# Nanobody substitutions against a Microbacteriaceae cupin domain

The target is an (S)-ureidoglycine aminohydrolase cupin domain-containing protein from Microbacteriaceae, or possibly one domain of it.

Target sequence: MSELLPAGTNAAVRATETGIELEAVPTADVVAGDPRQGIAELGTIGDCEAGIWELREGTTTDTEVDELFVVLSGGATIELLDGPGVEAGTVFEVAAGDVMRLVAGTRTKWTVPDHIRKVYLSEQ

Starting nanobody, numbered sequentially along the chain: EVQLVESGGGLVQAGGSLRLSCAASGSTVYVRFMGWYRQAPGKQRVVVASIIRRGRIYYSNSVKGRFTISRDNAKNTVYLQMNSLKPEDTAVYYCWLKRSARLNYWGQGTQVTVSS

A model of the two together, with the target as the first chain:
């Protein structure tokens, strides 16, 4: 287990400066560019996991989980493609300080012009 | 690193049944979703069914009522029971696993062919 803030400990990390090893986004999920991503795992609280995620320049698709996240740096354009109750083509632009909810099962397209780093809390 | 091993594909007549299975090994901490996508010739890969660790299930409308997904968390294995198969179900079926919020892993795929 490589959790930075394991359950049952009093600890802190500086999320904006945490080192994250990046790897290529799987080809099946890439729309454009050569995006790279990584996660630093924070830990769990109740039935939720928390982590720090970074995605570099490119365009990717994903199937979302139930999640709240706050953007620490950079930003992205997030287009909703499909999902329960989704109006296809709805677009969100997020930047540092923004908080967003993602609903499980939503198909999204993320366009990242430089990078995006976020802290998230998602239901397991 | 996560490895996914699929089995159960094949050729079947319309109206028939198949059962797919997919076992995950490696770094399986924080497995969120396990599920199945499919890709028909010349089409994009689309979700068929998924199941999260706590048992919540999603089915695409095209398979709802005909396919059943289940999960054995102790074995990190997901199953897809496919009944009342139609020629339009013909596709390569990919096992898919989401670890943590964003890390996706894909199997090599297994061919399902439904003859009319």
């Amino acid at each position: 287990m490589s959790e930075l803030l394991p359950a049952g400990t009093n600890a802190a990390v500086r999320a904006t400066e945490t080192g994250i090893e990046l790897e290529a986004v799987p080809t099946a999920d890439v729309v454009a560019g050569d995006p790279r991503q990584g996660i630093a795992e924070l830990g769990t609280i109740g039935d939720c996991e928390a982590g720090i995620w970074e995605l570099r320049e490119g365009t990717t698709t994903d199937t979302e989980v139930d999640e709240l996240f706050v953007v620490l740096s950079g930003g992205a354009t997030i287009e909703l493609l499909d999902g329960p109750g989704v109006e296809a083509g709805t677009v969100f632009e997020v930047a540092a300080g923004d908080v967003m909810r993602l609903v499980a099962g939503t198909r999204t397209k993320w366009t990242v012009p430089d990078h995006i780093r976020k802290v998230y809390l998602s239901e397991q | 690193e996560v490895q996914l091993v699929e089995s159960g594909g094949g050729l079947v007549q319309a109206g028939g049944s198949l059962r797919l299975s997919c076992a995950a090994s490696g770094s399986t901490v924080y497995v969120r979703f396990m599920g199945w996508y499919r890709q028909a010739p010349g089409k994009q890969r689309v979700v068929v069914a998924s199941i999260i660790r706590r048992g919540r299930i999603y089915y695409s409308n095209s398979v709802k009522g005909r396919f059943t997904i289940s999960r054995d968390n102790a074995k990190n294995t997901v199953y897809l029971q496919m009944n009342s198969l139609k020629p339009e179900d013909t596709a390569v079926y990919y096992c898919w696993l989401k670890r943590s919020a964003r890390l996706n892993y894909w199997g090599q795929g297994t061919q399902v062919t439904v003859s009319s």

All structures here are computed, and every statement about binding is a prediction drawn from the modeled interface rather than a measurement.

## 1. F33→E and L103→F

This mutant is a poorer predicted binder than the starting design, which remains the incumbent. In CDR1, F33 rests against target V65, whereas glutamate only grazes it. In CDR3, phenylalanine keeps the contacts of L103 with target Q37 and I39 and also reaches E23 and G38. Binder W96 loses contact with target T63. Neither substitution can be blamed individually.

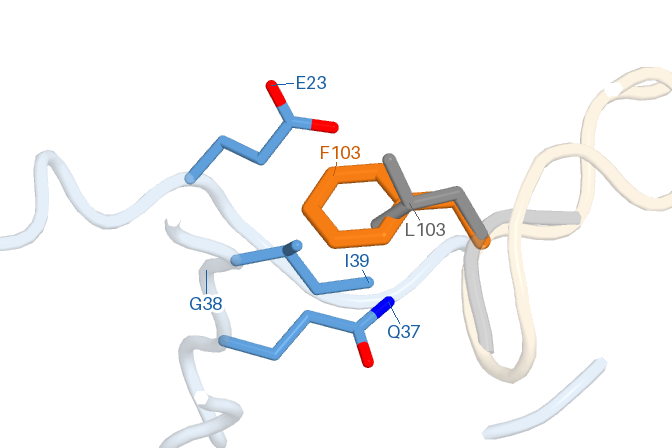
L103→F beside target E23, Q37, G38 and I39, with the old side chain gray, the new one orange and target residues blue. Dashes in these pictures mark polar contacts in a single prediction; the text goes by what most predictions agree on, which may be fewer bonds.

## 2. R53→S, A101→I and L103→F

Predicted affinity is essentially unchanged, and the incumbent stays. CDR2 position 53 is peripheral with either side chain. In CDR3, A101 touches only target Y120, while isoleucine also reaches I39, W53 and V65. However, F103 leaves target Q37 and I39, and the salt bridges from binder R54 and R102 to target D47 and E64, respectively, disappear. Gains and losses may cancel.

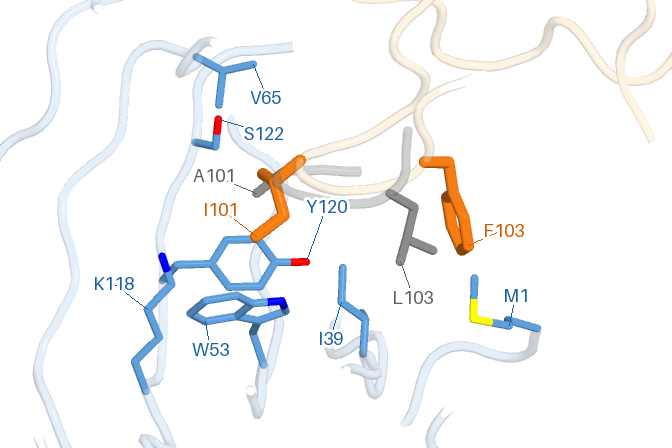
A101→I and L103→F, with target residues including I39, W53, V65 and Y120.

## 3. F33→E, A101→I and R102→H

Predicted affinity rises, and this mutant becomes the incumbent. E33 has no stable target contact, while I101 lies against target W53, V65, E67 and Y120.

In CDR3, R102 forms salt bridges with target D62 and E64 but sits near the like-charged K118. Histidine retains the contacts with target W53 and W110, hydrogen bonds to both D62 and K118, and bonds to Q37 through its backbone. A mostly neutral ring that can donate and accept hydrogen bonds plausibly suits this mixed-charge site, although the gain belongs to the substitutions as a set.

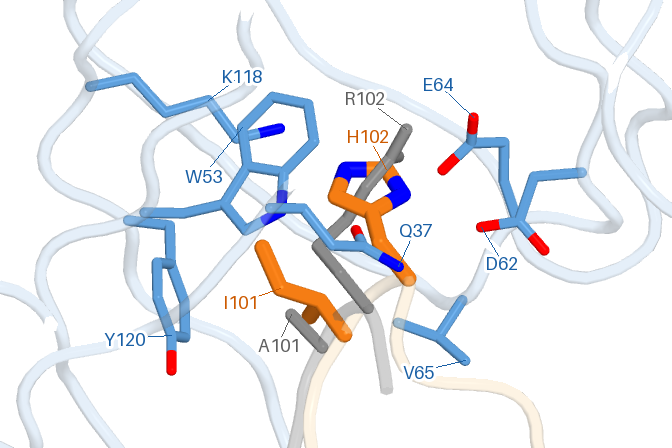
R102→H and A101→I among target Q37, W53, D62, E64, V65, K118 and Y120.

## 4. V29→A, K98→M and Y105→F

The combination is predicted to be strongly deleterious and is discarded. V29 in CDR1 has little target contact to lose. In CDR3, methionine preserves the contact of K98 with target V65 but cannot reproduce its salt bridge to D62 or its hydrogen bond to the T63 backbone. Phenylalanine lacks the hydroxyl of Y105 and no longer engages target E23. These lost polar interactions are the likely cause, in unknown proportions.

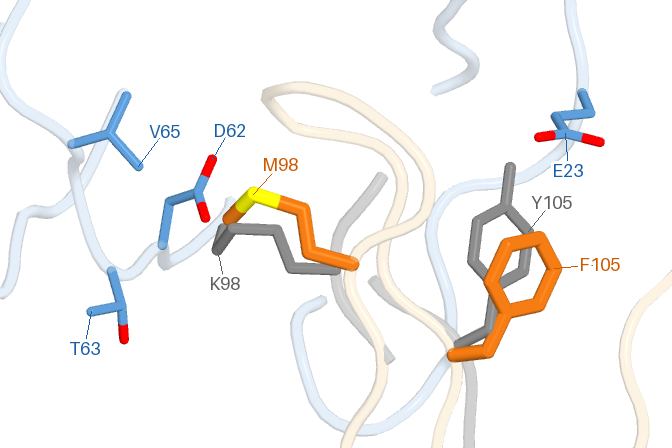
K98→M and Y105→F near target E23, D62, T63 and V65.

## 5. K98→Y and S100→Y

This mutant is expected to be a much weaker binder than the incumbent. Y98 still touches target V65, but the bonds to D62 and T63 are again missing. Nearby in CDR3, S100 hydrogen bonds to target E49 and Y120; tyrosine instead lies across I39, E41 and E49 and bonds to E41. The parallel with mutant 4 suggests that the lysine's charged tip matters, though neither mutant isolates it.

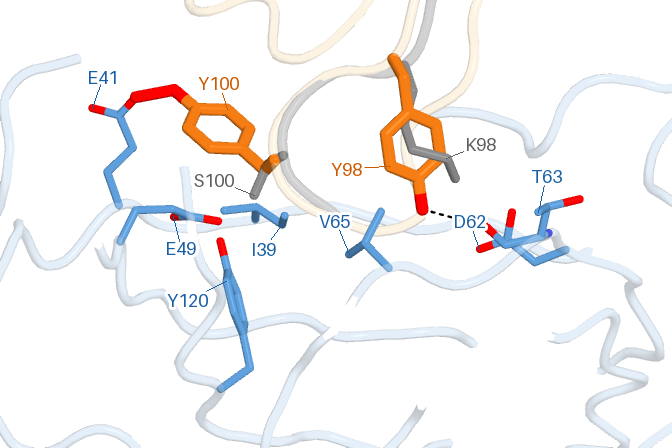
S100→Y and K98→Y with target I39, E41, E49, D62, T63, V65 and Y120.

## 6. H102→G

Predicted affinity falls, so histidine is retained. Glycine keeps the backbone hydrogen bond to target Q37 but gives up the contacts with W53 and W110 and the bonds to D62 and K118. This single substitution shows that the side chain contributes in the model, probably through both aromatic packing and hydrogen bonding.

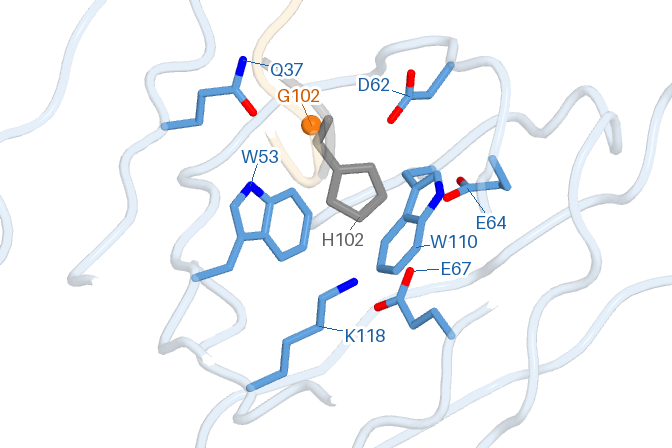
H102→G, with target residues including Q37, W53, D62, W110 and K118.

## 7. L103→E and Y105→N

The pair is predicted to impair binding severely and is not kept. In the incumbent, L103 sits against target Q37 and I39, and Y105 engages E23. The mutant cannot be placed reliably on the target, so its contacts are unknown. A carboxylate may be unwelcome beside target I39 and the acidic E23, and asparagine may be too short to replace tyrosine, but both ideas are conjecture.

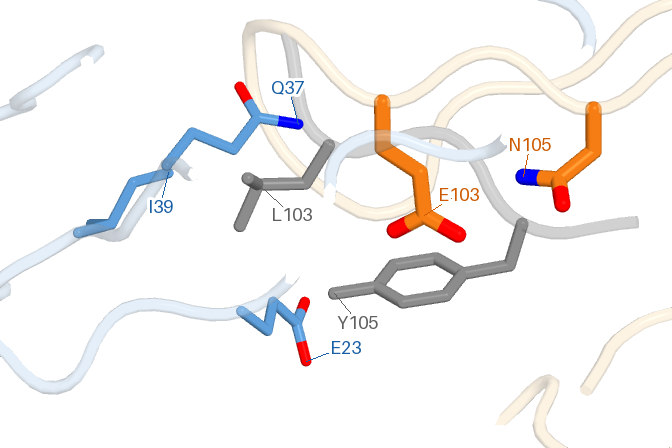
L103→E and Y105→N with target E23, Q37 and I39.

## 8. L103→W and Y105→R

This mutant is a far poorer predicted binder, and the incumbent stands. The nanobody shifts on the target. Tryptophan abandons target Q37 and I39 and only skims E23, while arginine loses the tyrosine's bond to E23 and merely brushes P26. No salt bridge replaces that bond. The bulky indole may not fit the leucine's site, although either substitution could drive the shift.

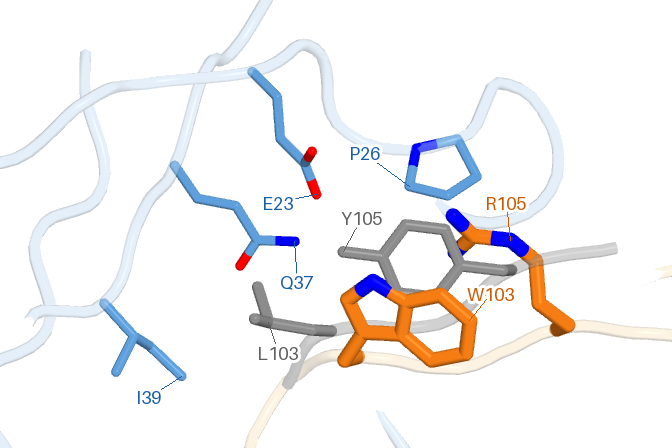
L103→W and Y105→R near target E23, P26, Q37 and I39.

## 9. L103→F

Alone, this substitution is predicted to be deleterious, and leucine stays. As in mutant 1, the ring adds target E23 and G38 to the contacts with Q37 and I39, so the local contacts do not explain the decline. Elsewhere, binder Y30 loses target E3 and E41, and binder R99 loses its salt bridge to E41. Those losses also occur in mutants 4, 5, 6 and 8, and so say little about phenylalanine itself.

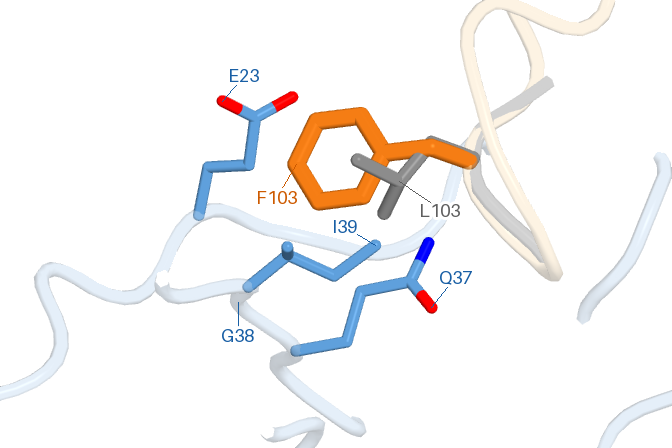
L103→F against target E23, Q37, G38 and I39.

## 10. R32→L and H102→G

The mutant is expected to be a weaker binder and is set aside. In CDR1, R32 forms a salt bridge with target E49, touches V65, and hydrogen bonds to S122 and the E123 backbone. Leucine trades the polar bonds for packing against V65 and Q124. G102 loses the same contacts as in mutant 6 and could account for the decline, leaving the leucine's effect unresolved.

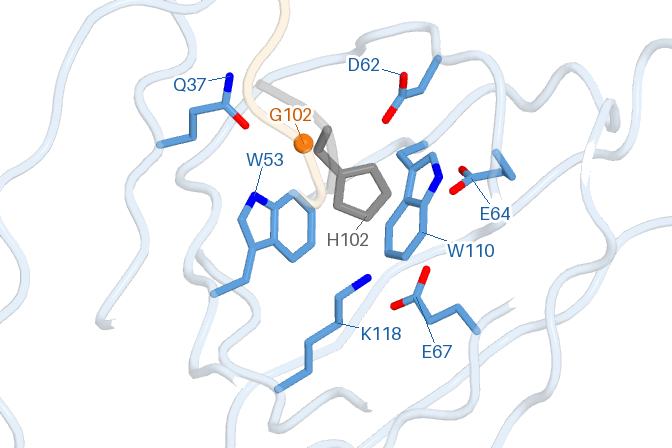
H102→G, with target Q37, W53, D62, W110 and K118 among the residues drawn.

## 11. R32→K

The exchange is predicted to be neutral and is not adopted. Lysine reproduces the arginine's interactions with target E49, V65, S122 and the E123 backbone. The site apparently makes little distinction between these long, positively charged side chains.

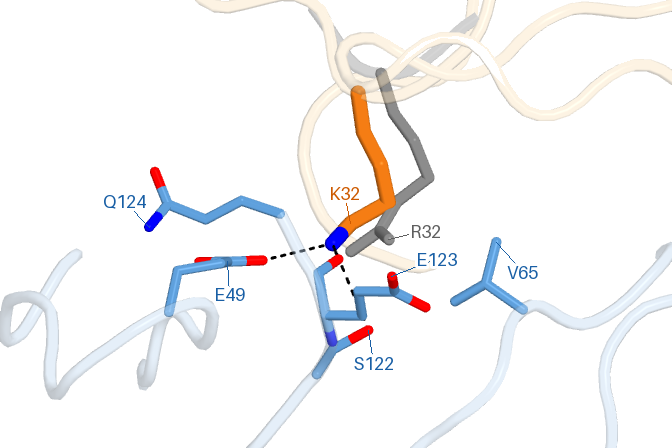
R32→K beside target E49, V65, S122, E123 and Q124.

## 12. S100→D

Predicted affinity holds roughly level, and the incumbent is unchanged. Aspartate gives up the serine's hydrogen bonds to target E49 and Y120, touches I39, and brings negative charge close to E41 and E49. These contacts would suggest a penalty and do not explain its absence. The serine's bonds may simply contribute little.

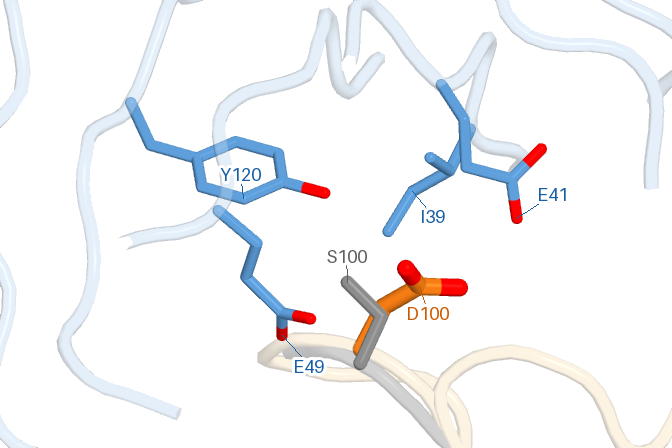
S100→D among target I39, E41, E49 and Y120.

## 13. R32→L

On its own, leucine is predicted to improve binding, and this mutant becomes the incumbent. It contacts target V65 and Q124 while surrendering the bonds to E49, S122 and E123. Elsewhere, binder Y30 and framework Y37 gain hydrogen bonds to target E49 and T63, respectively, and binder I52 settles against E123.

Because arginine and lysine perform alike, their polar bonds may not repay the cost of drawing a charge out of water, a cost leucine avoids. The result also points to H102→G as the liability in mutant 10.

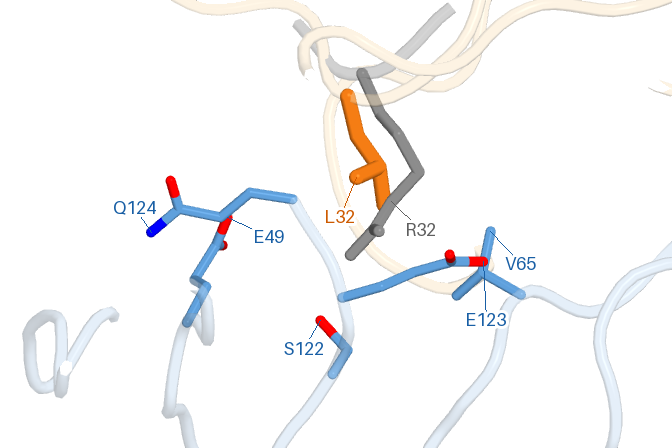
R32→L with target E49, V65, S122, E123 and Q124.

## 14. I52→L, R99→T and S100→G

Predicted affinity drops, and the substitutions are not carried forward. In CDR2, leucine loses the contact of I52 with target E123 and only grazes V65. R99 in CDR3 is already marginal in this incumbent, and threonine makes no lasting contact. Glycine removes the bonds from S100 to target E49 and Y120, and binder Y105 loses its bond to E23. Altered side-chain branching or a more flexible CDR3 could each contribute.

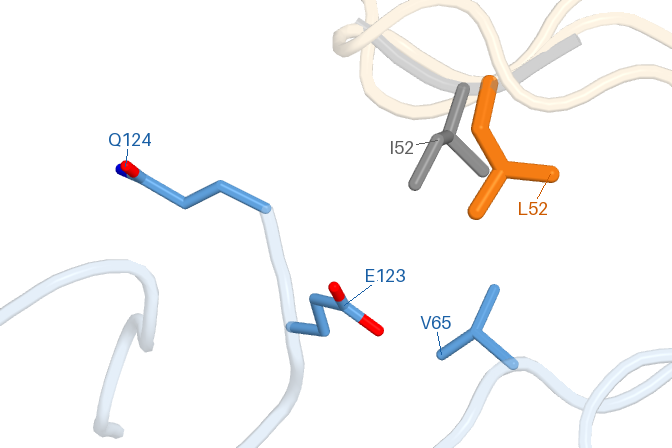
I52→L near target V65, E123 and Q124.

## 15. Y30→N and Y58→I

This mutant is a better predicted binder and replaces the incumbent. In CDR1, Y30 touches and hydrogen bonds to target E49, whereas asparagine has no stable contact. Binder R53 now forms a salt bridge with E49 and lies against Q124. In CDR2, isoleucine reaches target A104, which Y58 does not engage. The gain may reflect this nonpolar contact, better access to E49 for the arginine, or both. It comes despite the loss of hydrogen bonds from binder S100.

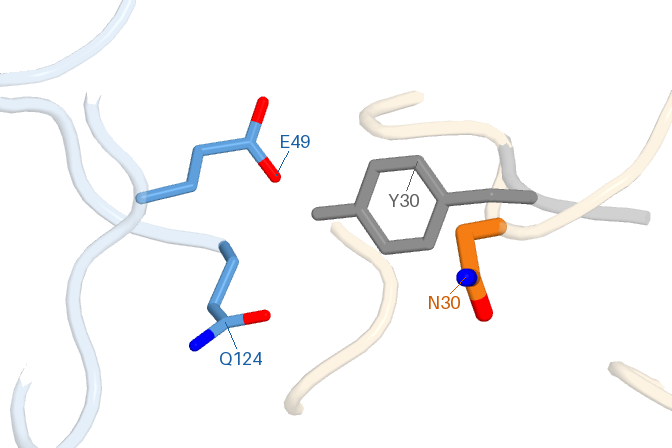
Y30→N beside target E49 and Q124.

## 16. L32→R, L103→I and N104→T

Predicted affinity falls sharply, so the incumbent is kept. The restored arginine bonds to target S122 and the E123 backbone but not to E49, and binder R53 also loses its E49 salt bridge. I103 preserves the contacts with target Q37 and I39. In CDR3, threonine loses the hydrogen bond from N104 to target D62. Mutant 13 makes the arginine a likely contributor, but the β-branched residues at 103 and 104 may also distort the loop.

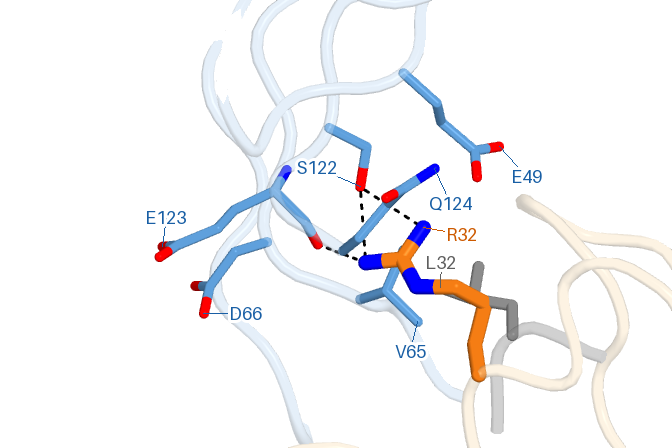
L32→R with target E49, V65, D66, S122, E123 and Q124.

## 17. I52→L, R54→H and I101→P

Together these are predicted to be highly deleterious, and none is kept. L52 loses the isoleucine's packing against target E123 and Q124. Also in CDR2, histidine stays with target Q124 but forfeits the salt bridge from R54 to D47. Proline touches target V65 and Y120, whereas I101 spans E67, Y120 and S122, and it may also constrain CDR3 unfavorably. With both loops altered, no single cause can be assigned.

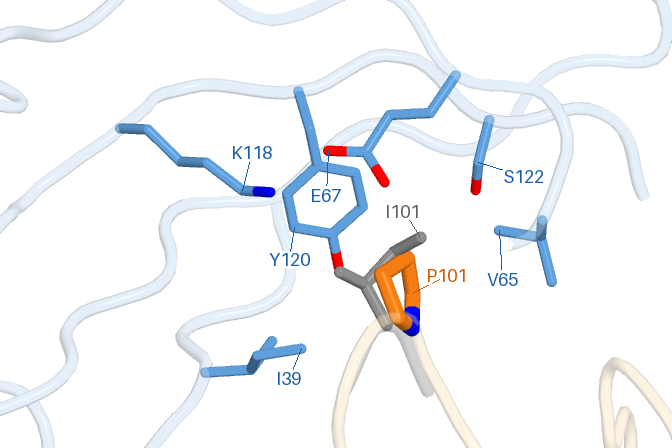
I101→P, with target residues including V65, E67, Y120 and S122.

## Final design and target preferences

Mutant 15 is the best design and is expected to be a much stronger binder than the starting nanobody, with a confidently modeled interface. It carries Y30→N, R32→L, F33→E, Y58→I, A101→I and R102→H.

Final sequence: EVQLVESGGGLVQAGGSLRLSCAASGSTVNVLEMGWYRQAPGKQRVVVASIIRRGRIIYSNSVKGRFTISRDNAKNTVYLQMNSLKPEDTAVYYCWLKRSIHLNYWGQGTQVTVSS

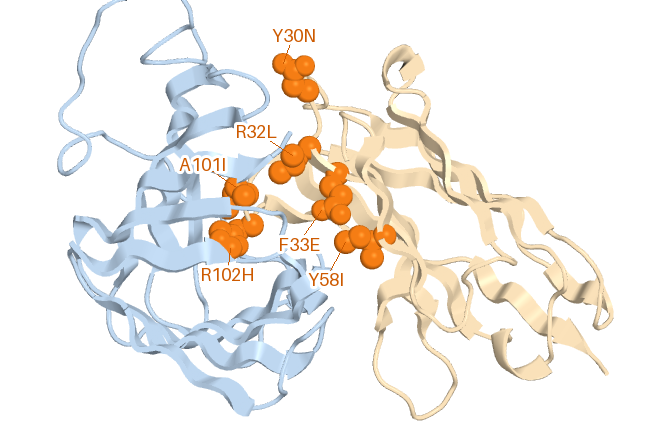
The final complex, with the target pale blue, the nanobody pale orange and side chains that differ from the start as orange spheres.

The predictions favor a CDR3 that combines packing with well-placed polar groups. Single substitutions support histidine over glycine at 102, between target W53, W110, D62 and K118, and leucine over phenylalanine at 103, against Q37 and I39. Combined substitutions suggest a positive charge at 98 and an asparagine at 104 for target D62, a branched hydrophobe at 101 against Y120, and a tyrosine hydroxyl at 105 for E23. Binder position 100 tolerates serine or aspartate.

Outside CDR3, the predictions favor leucine over a positive charge at 32, beside target V65 and Q124. The best model also places binder I52 against target E123 and Q124, and I58 against A104. Binder R53, R54 and R56 pair with target E49, D47 and E123, respectively. Framework Y37 bonds to target T63, and W106 covers P26, A28 and D29, though neither is varied here.

The predictions argue against stripping the side chain from 102 or placing a large aromatic at 103 and, less directly, against replacing K98, Y105 or I52. Although this target surface is acidic, they favor positive charges only at particular positions, and additional contacts do not reliably raise predicted affinity.